Notebook: minibinder mutants against intraflagellar transport protein 22 homolog

Target, intraflagellar transport protein 22 homolog: MKAKIVMIGPTESGKTVISNFLADATDVSGGEYHPTQGVRILEFESGSLNLANRSMIAEVELWDCSGDQKFDECWPAFMKDVSGVIIVYNPDQASHERELDTWYNHFITQQGLKDSQCIIFGHHRPNTSQAVRVQIPSQMTRVNHVQTNLEEESDQVRADFNLFLSKVLGAISKRQDQEELSIIQ

Starting minibinder, the first reference: MTEEERRQVLEAAFDVFDNRDAVARRAEELPDNRIEVLDDPNVEATFELLQGIEPGAKLRIYELTIEEKPQ

In silico complex, binder last:
């Protein structure tokens, strides 16, 4: 079972660090940060998922898309056949919080995705010890929003991703069953 | 970018996606595992296989880089 997940968000929100972590990727930059100038695609196996009371492994195709606005006209093409979207932002940067509405509109609303196909990662930089209050746009209140911290709670980041992946794949399976029933009926 | 340049970038991205195993094998034959995938005077698009070169790799990482060329 394969899932295409698009990861988007402001530049320097931590998308690359999170995507590398989820894929168990080695550091290909030699430890130095370099911003994505297009798209990175990571193909890997998920952790164990629970889908319809069965344990399974999914093939994940994770698209780490540049947050640079010069690529915004390319973003709809990257969304072809997408299963789910992860919006990553830094809750310690007010500019990222203000941009959430824009990212949601471009990738969820305009693309016709459901809120259940979206999750928001509020990614914390190292040494953040306090919970940060974030004002989520009113149109996104039904979207699952979690805080991520790879330094202190990396197990939780993976668990949240796996739950999201299970939800997305479960919805795909249910829709396919309904389509088969409509053909018979 | 112009509308034509955007269209060409989109086509290159889909070509990389649809043919990534073949493009990755082509890139492996080159010294830096990089191959230019768009022939346009105003835009450079390159494909790079960052990880997963070896046979049977369970993790593969690709990068499609898109740059405007100088005038």
């Amino acid at each position: 079972m394969k899932a295409k997940i698009v990861m988007i968000g402001p530049t320097e929100s931590g998308k690359t660090v999170i995507s590398n972590f989820l894929a168990d990727a080695t550091d290909v930059s030699g430890g130095e940060y370099h911003p994505t100038q297009g798209v990175r695609i990571l193909e890997f196996e998920s952790g164990s998922l629970n889908l319809a009371n069965r344990s399974m492994i999914a093939e994940v195709e994770l698209w780490d898309c540049s947050g640079d606005q010069k690529f915004d006209e390319c973003w709809p093409a990257f969304m072809k056949d997408v299963s789910g979207v992860i919006i990553v932002y830094n809750p310690d940067q007010a500019s990222h919080e203000r941009e959430l509405d824009t990212w949601y509109n471009h990738f969820i609303t305009q693309q016709g995705l459901k809120d259940s196909q979206c999750i928001i990662f509020g990614h914390h930089r190292p040494n953040t010890s306090q919970a940060v209050r974030v004002q989520i746009p009113s149109q996104m209140t039904r979207v699952n929003h979690v805080q991520t911290n790879l330094e202190e709670e990396s197990d939780q980041v993976r668990a949240d991703f796996n739950l999201f992946l299970s939800k997305v794949l479960g919805a795909i399976s249910k829709r396919q069953d309904q389509e088969e029933l409509s053909i018979i009926q | 970018m112009t509308e034509e340049e955007r269209r060409q970038v989109l086509e290159a991205a889909f070509d990389v996606f649809d043919n990534r195993d073949a493009v990755a094998r082509r890139a492996e034959e080159l010294p830096d595992n990089r191959i230019e995938v768009l022939d346009d005077p105003n835009v450079e698009a390159t494909f790079e296989l960052l990880q997963g070169i070896e046979p049977g790799a369970k993790l593969r990482i690709y990068e499609l880089t898109i740059e405007e060329k100088p005038q």

The structures and outcomes in these notes are all computed by models; none is an experimental finding.

1. The mutant R6H + L10E + K58N + L59F is inferior by the score to the reference, which stays in place. On the binder's first helix, L10 packs against target C74, whereas E10 lies against target A77. H6 gains a fuller contact with target E73 than R6 had. In the loop before the last strand, F59 keeps L59's contact with target A25 and adds F44, while N58, like K58, only grazes target E43, F44 and E45. A likely reason for the drop is the charge that L10E brings to a largely nonpolar patch, though four replacements came together.

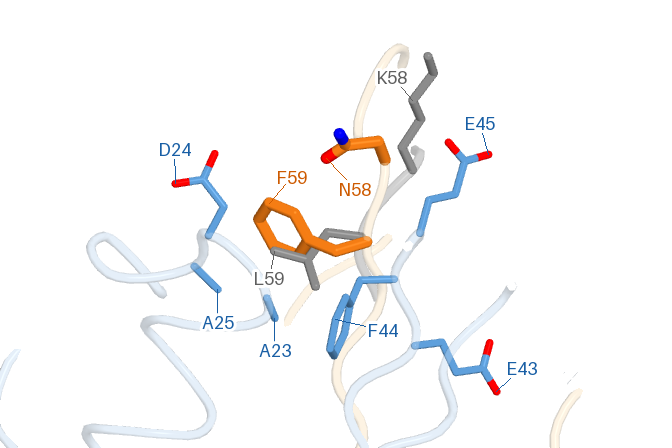
Close-up of L59F and K58N, with the old side chains in gray, the new ones in orange and target residues A23, D24, A25, E43, F44 and E45 in blue. Here and below, any dashes link polar atoms that lie close in one sampled model; the text goes by what most predictions agree on, which may be fewer bonds.

2. The mutant F17H + K58R + L64Q + I66V is far inferior by the score, and the reference is unchanged. In the reference, F17 on the first helix packs on target W63. On the last strand, L64 and I66 pair through their backbones with target V39 and Q37, and their side chains cover V39 and F71. The model no longer places this mutant with confidence, so its new contacts can't be read. Perhaps H17 and Q64, both more polar, suit these greasy neighbors poorly.

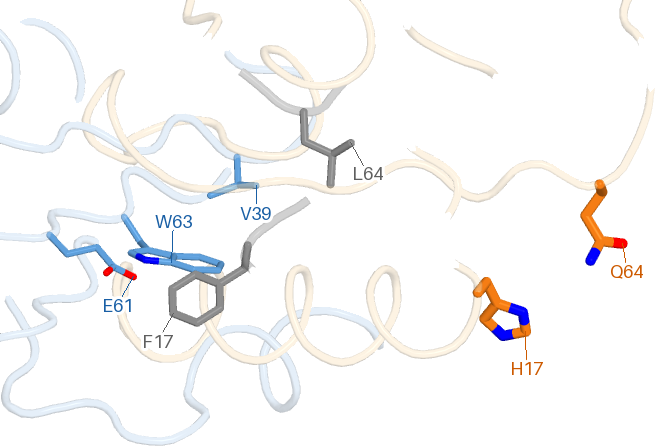
Close-up of L64Q and F17H, the mutant laid onto the earlier design's pose, with target V39, E61 and W63.

3. Next is M1Q + Y62W + I66E, a mutant far inferior by the score; the reference holds. M1 has no steady contact to lose. Y62, in the middle of the last strand, packs on target I41 and E43, hydrogen-bonds to E43 and pairs by backbone with I41. I66 packs on target F71. Again the binder has no reliable placement. One inference is that I66E sets a charge where a nonpolar side chain had met an aromatic ring, but Y62W may matter as much.

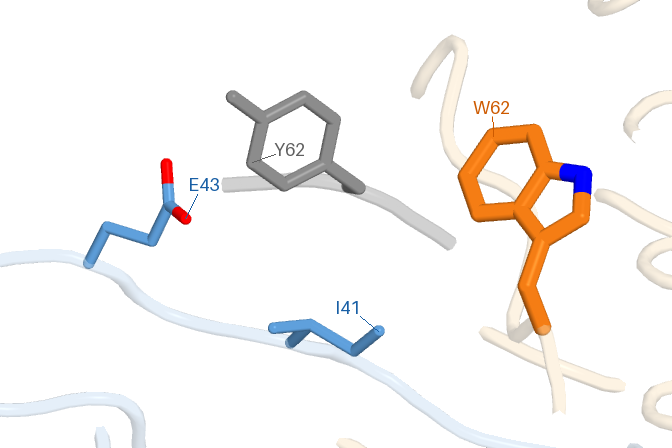
Close-up of Y62W, the mutant laid onto the earlier design's pose, with target I41 and E43.

4. By the score, the mutant A13L + L30N + L50V is far superior, and all three replacements carry forward in the new reference. A13, on the first helix, makes no steady contact; L13 packs on target C74. Nearby, L10 and F14 now reach target P76, and F17 reaches A77. Position 30 touches nothing before or after, and position 50 trades a marginal contact with target R40 for one with V28. The larger nonpolar side chain at 13 plausibly helps, though no mutant here tests it alone.

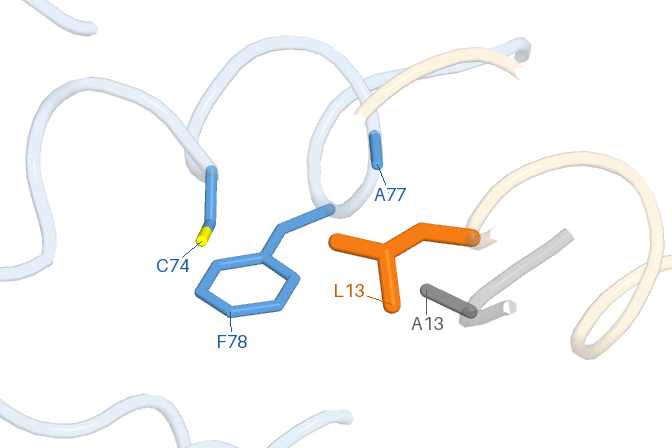
Close-up of A13L, with target C74, A77 and F78.

5. The mutant F14L + R34F + L59F + E63P is far inferior by the score to the new reference, which is kept. F14 had packed on target P76, A77 and K80, and L59 on A25; E63 only brushed V39 and R40, and R34 touched nothing. With no trustworthy pose, the replacements' own contacts are unknown. Proline at 63 probably disturbs the last strand, since it can't offer a backbone NH for pairing.

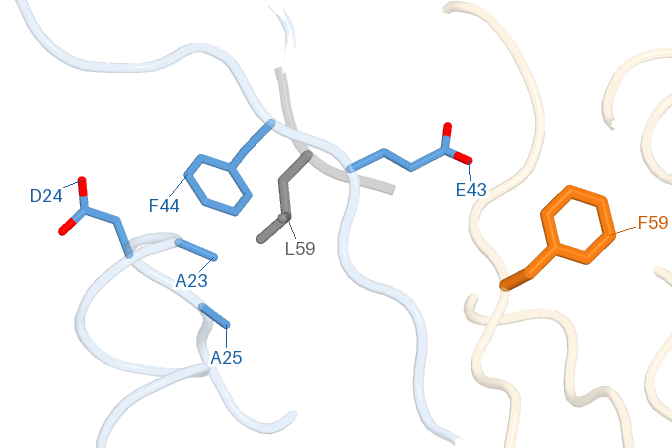
Close-up of L59F, the mutant laid onto the earlier design's pose, with target A23, D24, A25, E43 and F44.

6. The mutant F17M + R34V + T65K is inferior by the score, so the reference stands. F17 had packed on target V39, I41, W63, A77 and F78; M17 keeps only I41 and W63. V34 is as remote from the target as R34, and K65 still just grazes Q37. Binder E63 gains a salt bridge with target R40, yet L10 and F14 lose P76. The loss may reflect the missing aromatic ring at 17.

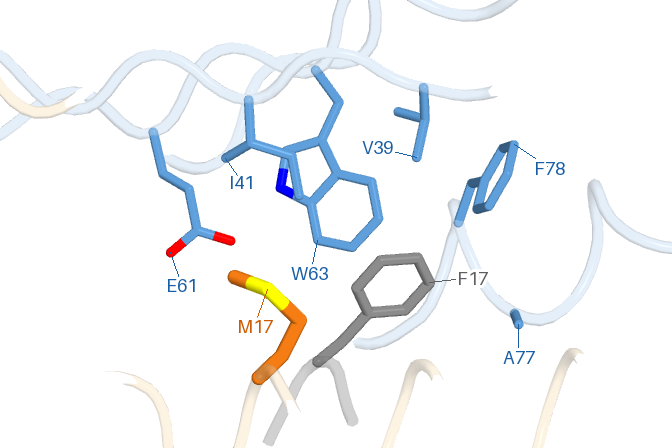
Close-up of F17M, with target V39, I41, E61, W63, A77 and F78.

7. The mutant A22E + E29A + N30A proves inferior by the score, and the reference remains. None of these positions, at the end of the first helix and just beyond it, steadily touches the target before or after. Elsewhere, L10 loses target P76 and F17 loses V39, while E63 gains a salt bridge with R40. These mixed changes don't explain the result.

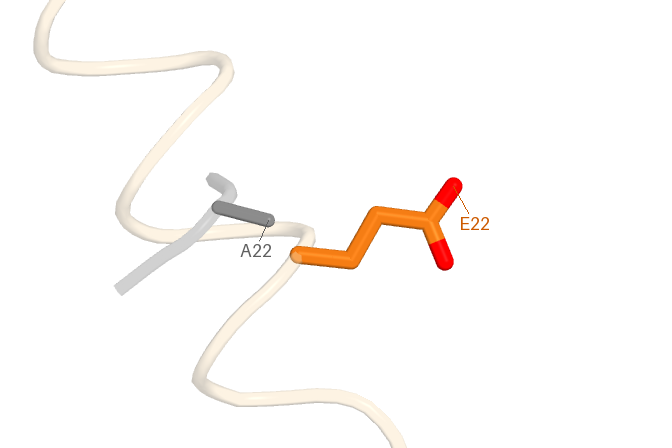
Close-up of A22E, where no target residue is close enough to be drawn.

8. L13M + F14Y + K58R gives a mutant inferior by the score; nothing is carried forward. M13 keeps target C74 and adds A77 and F78, and R58 preserves K58's salt bridge with target E45. Y14, however, holds only A77, where F14 also covered P76 and K80. The polar hydroxyl of Y14 may fit this nonpolar patch less well, although the trial doesn't separate it from the other two replacements.

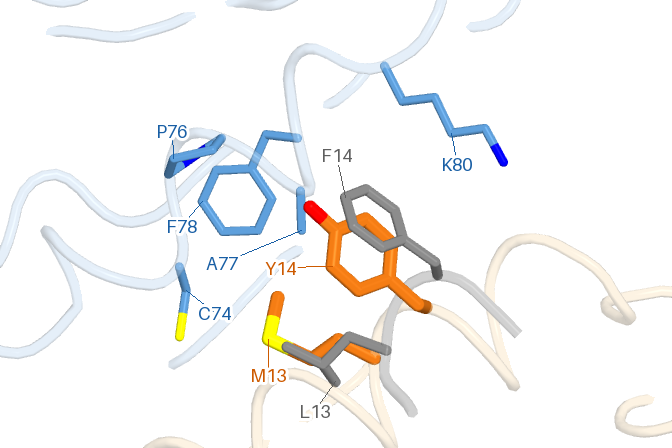
Close-up of F14Y and L13M, with target C74, P76, A77, F78 and K80.

9. The mutant R6K + L13E + D18N + T65Y is far inferior by the score, leaving the reference as it was. K6 still packs on target E73 but lacks R6's salt bridge. E13 merely skims C74, A77 and F78, and N18 loses D18's salt bridge with target K80. Y65 does gain packing and a hydrogen bond with target H34. Lost charge pairing, along with a charged side chain at 13, could account for the fall.

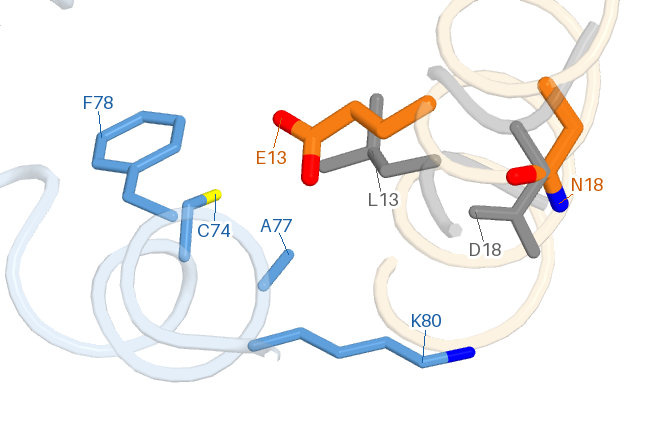
Close-up of L13E and D18N, with target C74, A77, F78 and K80.

10. The mutant K58Q + L59Q + I61L is also far inferior by the score, and the reference persists. Q58 gives up the salt bridge with target E45, and Q59 swaps L59's packing on A25 for glancing contacts with A23, D24, E43 and F44. L61 packs on target R40 and L42, just as I61 did. The uncharged Q58 can't replace the lysine's attraction to E45, a probable part of the cost.

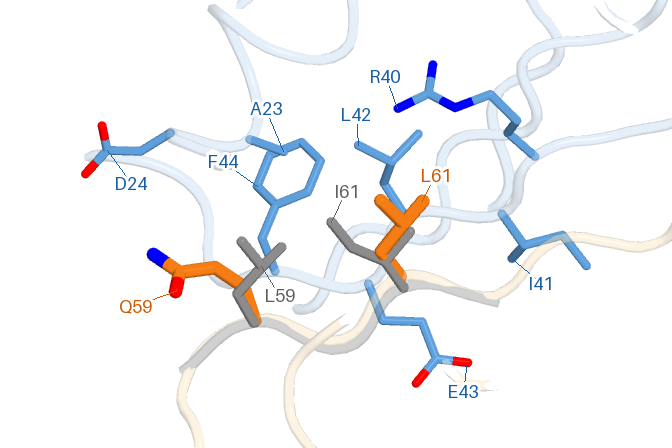
Close-up of I61L and L59Q, with target A23, D24, R40, I41, L42, E43 and F44.

11. Against the reference, the mutant F14Q + A22E + V50L + Q51D is inferior by the score and is set aside. Q14 keeps target K80 but loses P76 and A77. E22 touches nothing, while L50 and D51 make only marginal contacts. Y62 gains a hydrogen bond to target E43, but L13 loses C74 and L64 loses V39. A polar side chain at 14 seems a poor match for P76 and A77.

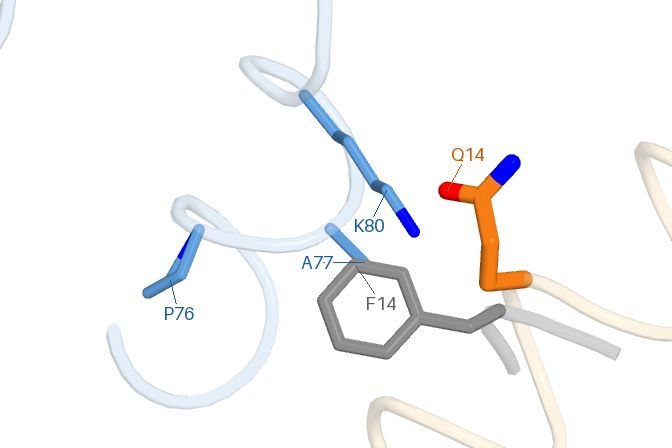
Close-up of F14Q, with target P76, A77 and K80.

12. The mutant E3K + A12F + E29R + E44V is superior by the score and becomes the reference, with all four replacements kept. Near the start of the first helix, E3 had no steady contact; K3 packs on target D72 and E73 and forms a salt bridge with D72. Positions 12, 29 and 44 stay clear of the target. The binder's pose shifts: R6 leaves E73 to hydrogen-bond to the backbone of K70, and L13 leaves C74. Opposite charges at K3 and D72 offer a reasonable explanation, but not an isolated one.

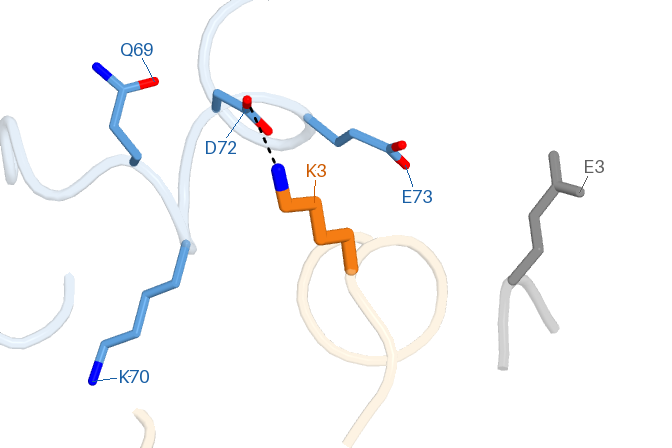
Close-up of E3K, the old binder laid onto the new pose, with target Q69, K70, D72 and E73.

13. The mutant K3E + R29E + V44E + V50P is far inferior by the score, and the reference keeps its place. E3 loses the contacts with target D72 and E73, and P50 only grazes V28, on which V50 had packed. E29 and E44, like R29 and V44, touch nothing. R6 returns to E73 and L13 to C74. Reversing the charge at 3 beside acidic residues likely hurts, with V50P a possible contributor.

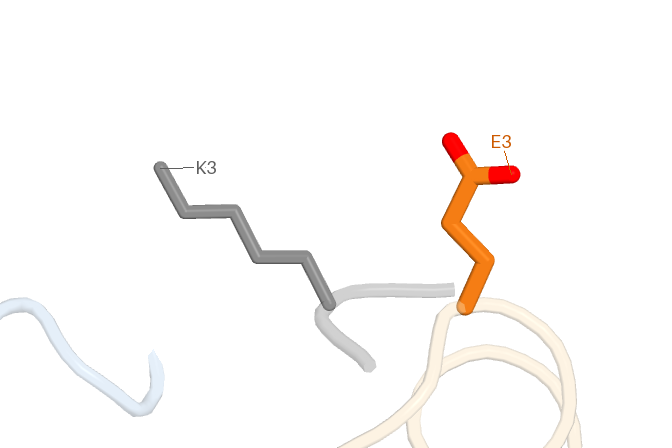
Close-up of K3E, the old binder laid onto the new pose, where no target residue is close enough to be drawn.

14. By the score, the mutant D21S + V23L + V37K is far inferior, and the reference survives. All three positions lack steady target contacts both before and after. Y62 gains packing on target I41, while K3 loses its packing on D72, V50 loses V28 and I61 loses R40. Why these distant replacements cost so much is not clear from the contacts.

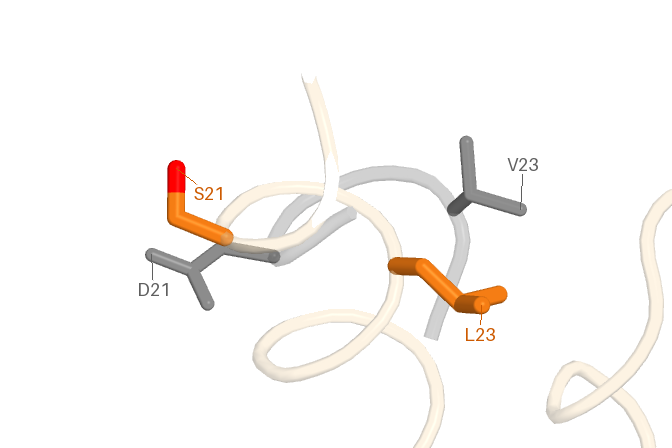
Close-up of D21S and V23L, where no target residue is close enough to be drawn.

15. The mutant K3E + D21S + V23L + D32A is far inferior by the score; the reference is retained. E3 again loses target D72 and E73, while positions 21, 23 and 32 touch nothing. R6 exchanges its K70 contacts for a salt bridge with E73, and D18 gains one with K80. Losing K3's positive charge may contribute, but D21S + V23L also appear in the far inferior mutant of trial 14.

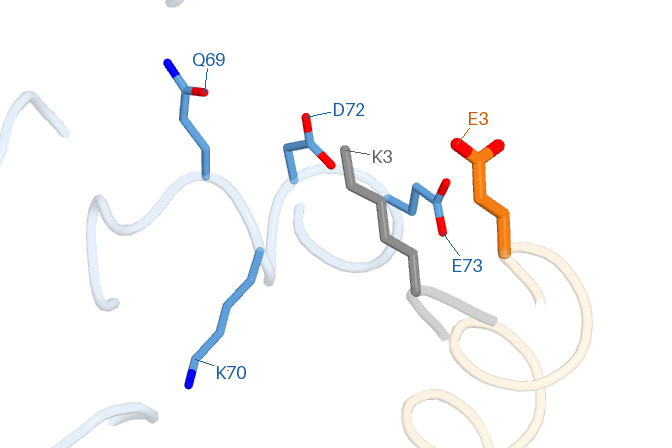
Close-up of K3E, with target Q69, K70, D72 and E73.

The best design overall is the trial 12 mutant, far superior by the score to the starting minibinder: MTKEERRQVLEFLFDVFDNRDAVARRAERNPDNRIEVLDDPNVVATFELVQGIEPGAKLRIYELTIEEKPQ

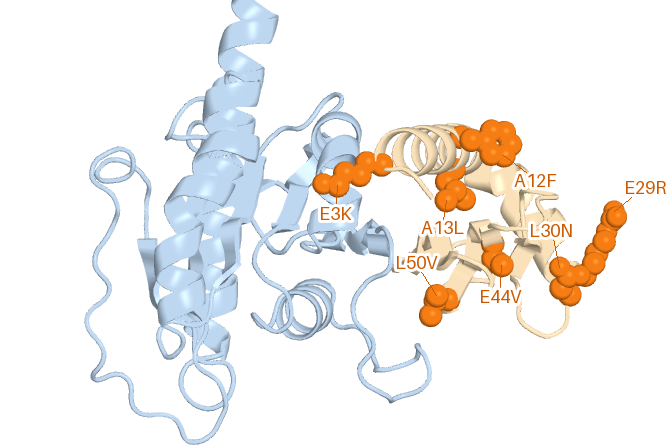
The whole complex, with the target in pale blue, the binder in pale orange and side chains that differ from the start as orange spheres.

What the predictions favor is a nonpolar helix face flanked by charges, beside a well-paired strand. On the first helix, L10, F14 and F17 cover target C74, W63, A77 and F78. Every replacement tried there sits in an inferior mutant, including L, Y and Q at 14 and H and M at 17, so large nonpolar side chains look safest, with aromatic ones at 14 and 17. Leucine at 13 arrives with a large gain, yet has no listed contact in the best design, so its role is uncertain. Positive charge suits position 3, facing D72 and E73, and R20, which bridges E43 and E61 but was never varied. On the last strand, R60, Y62, L64 and I66 pair by backbone with target E43, I41, V39 and Q37; proline at 63 and polar or charged side chains at 64 and 66 are best avoided. L59 against A25 and V50 against V28 also favor modest nonpolar side chains. Most of these lessons come from grouped replacements, so they remain tentative, and trials 7 and 14 warn that positions away from the target can matter too.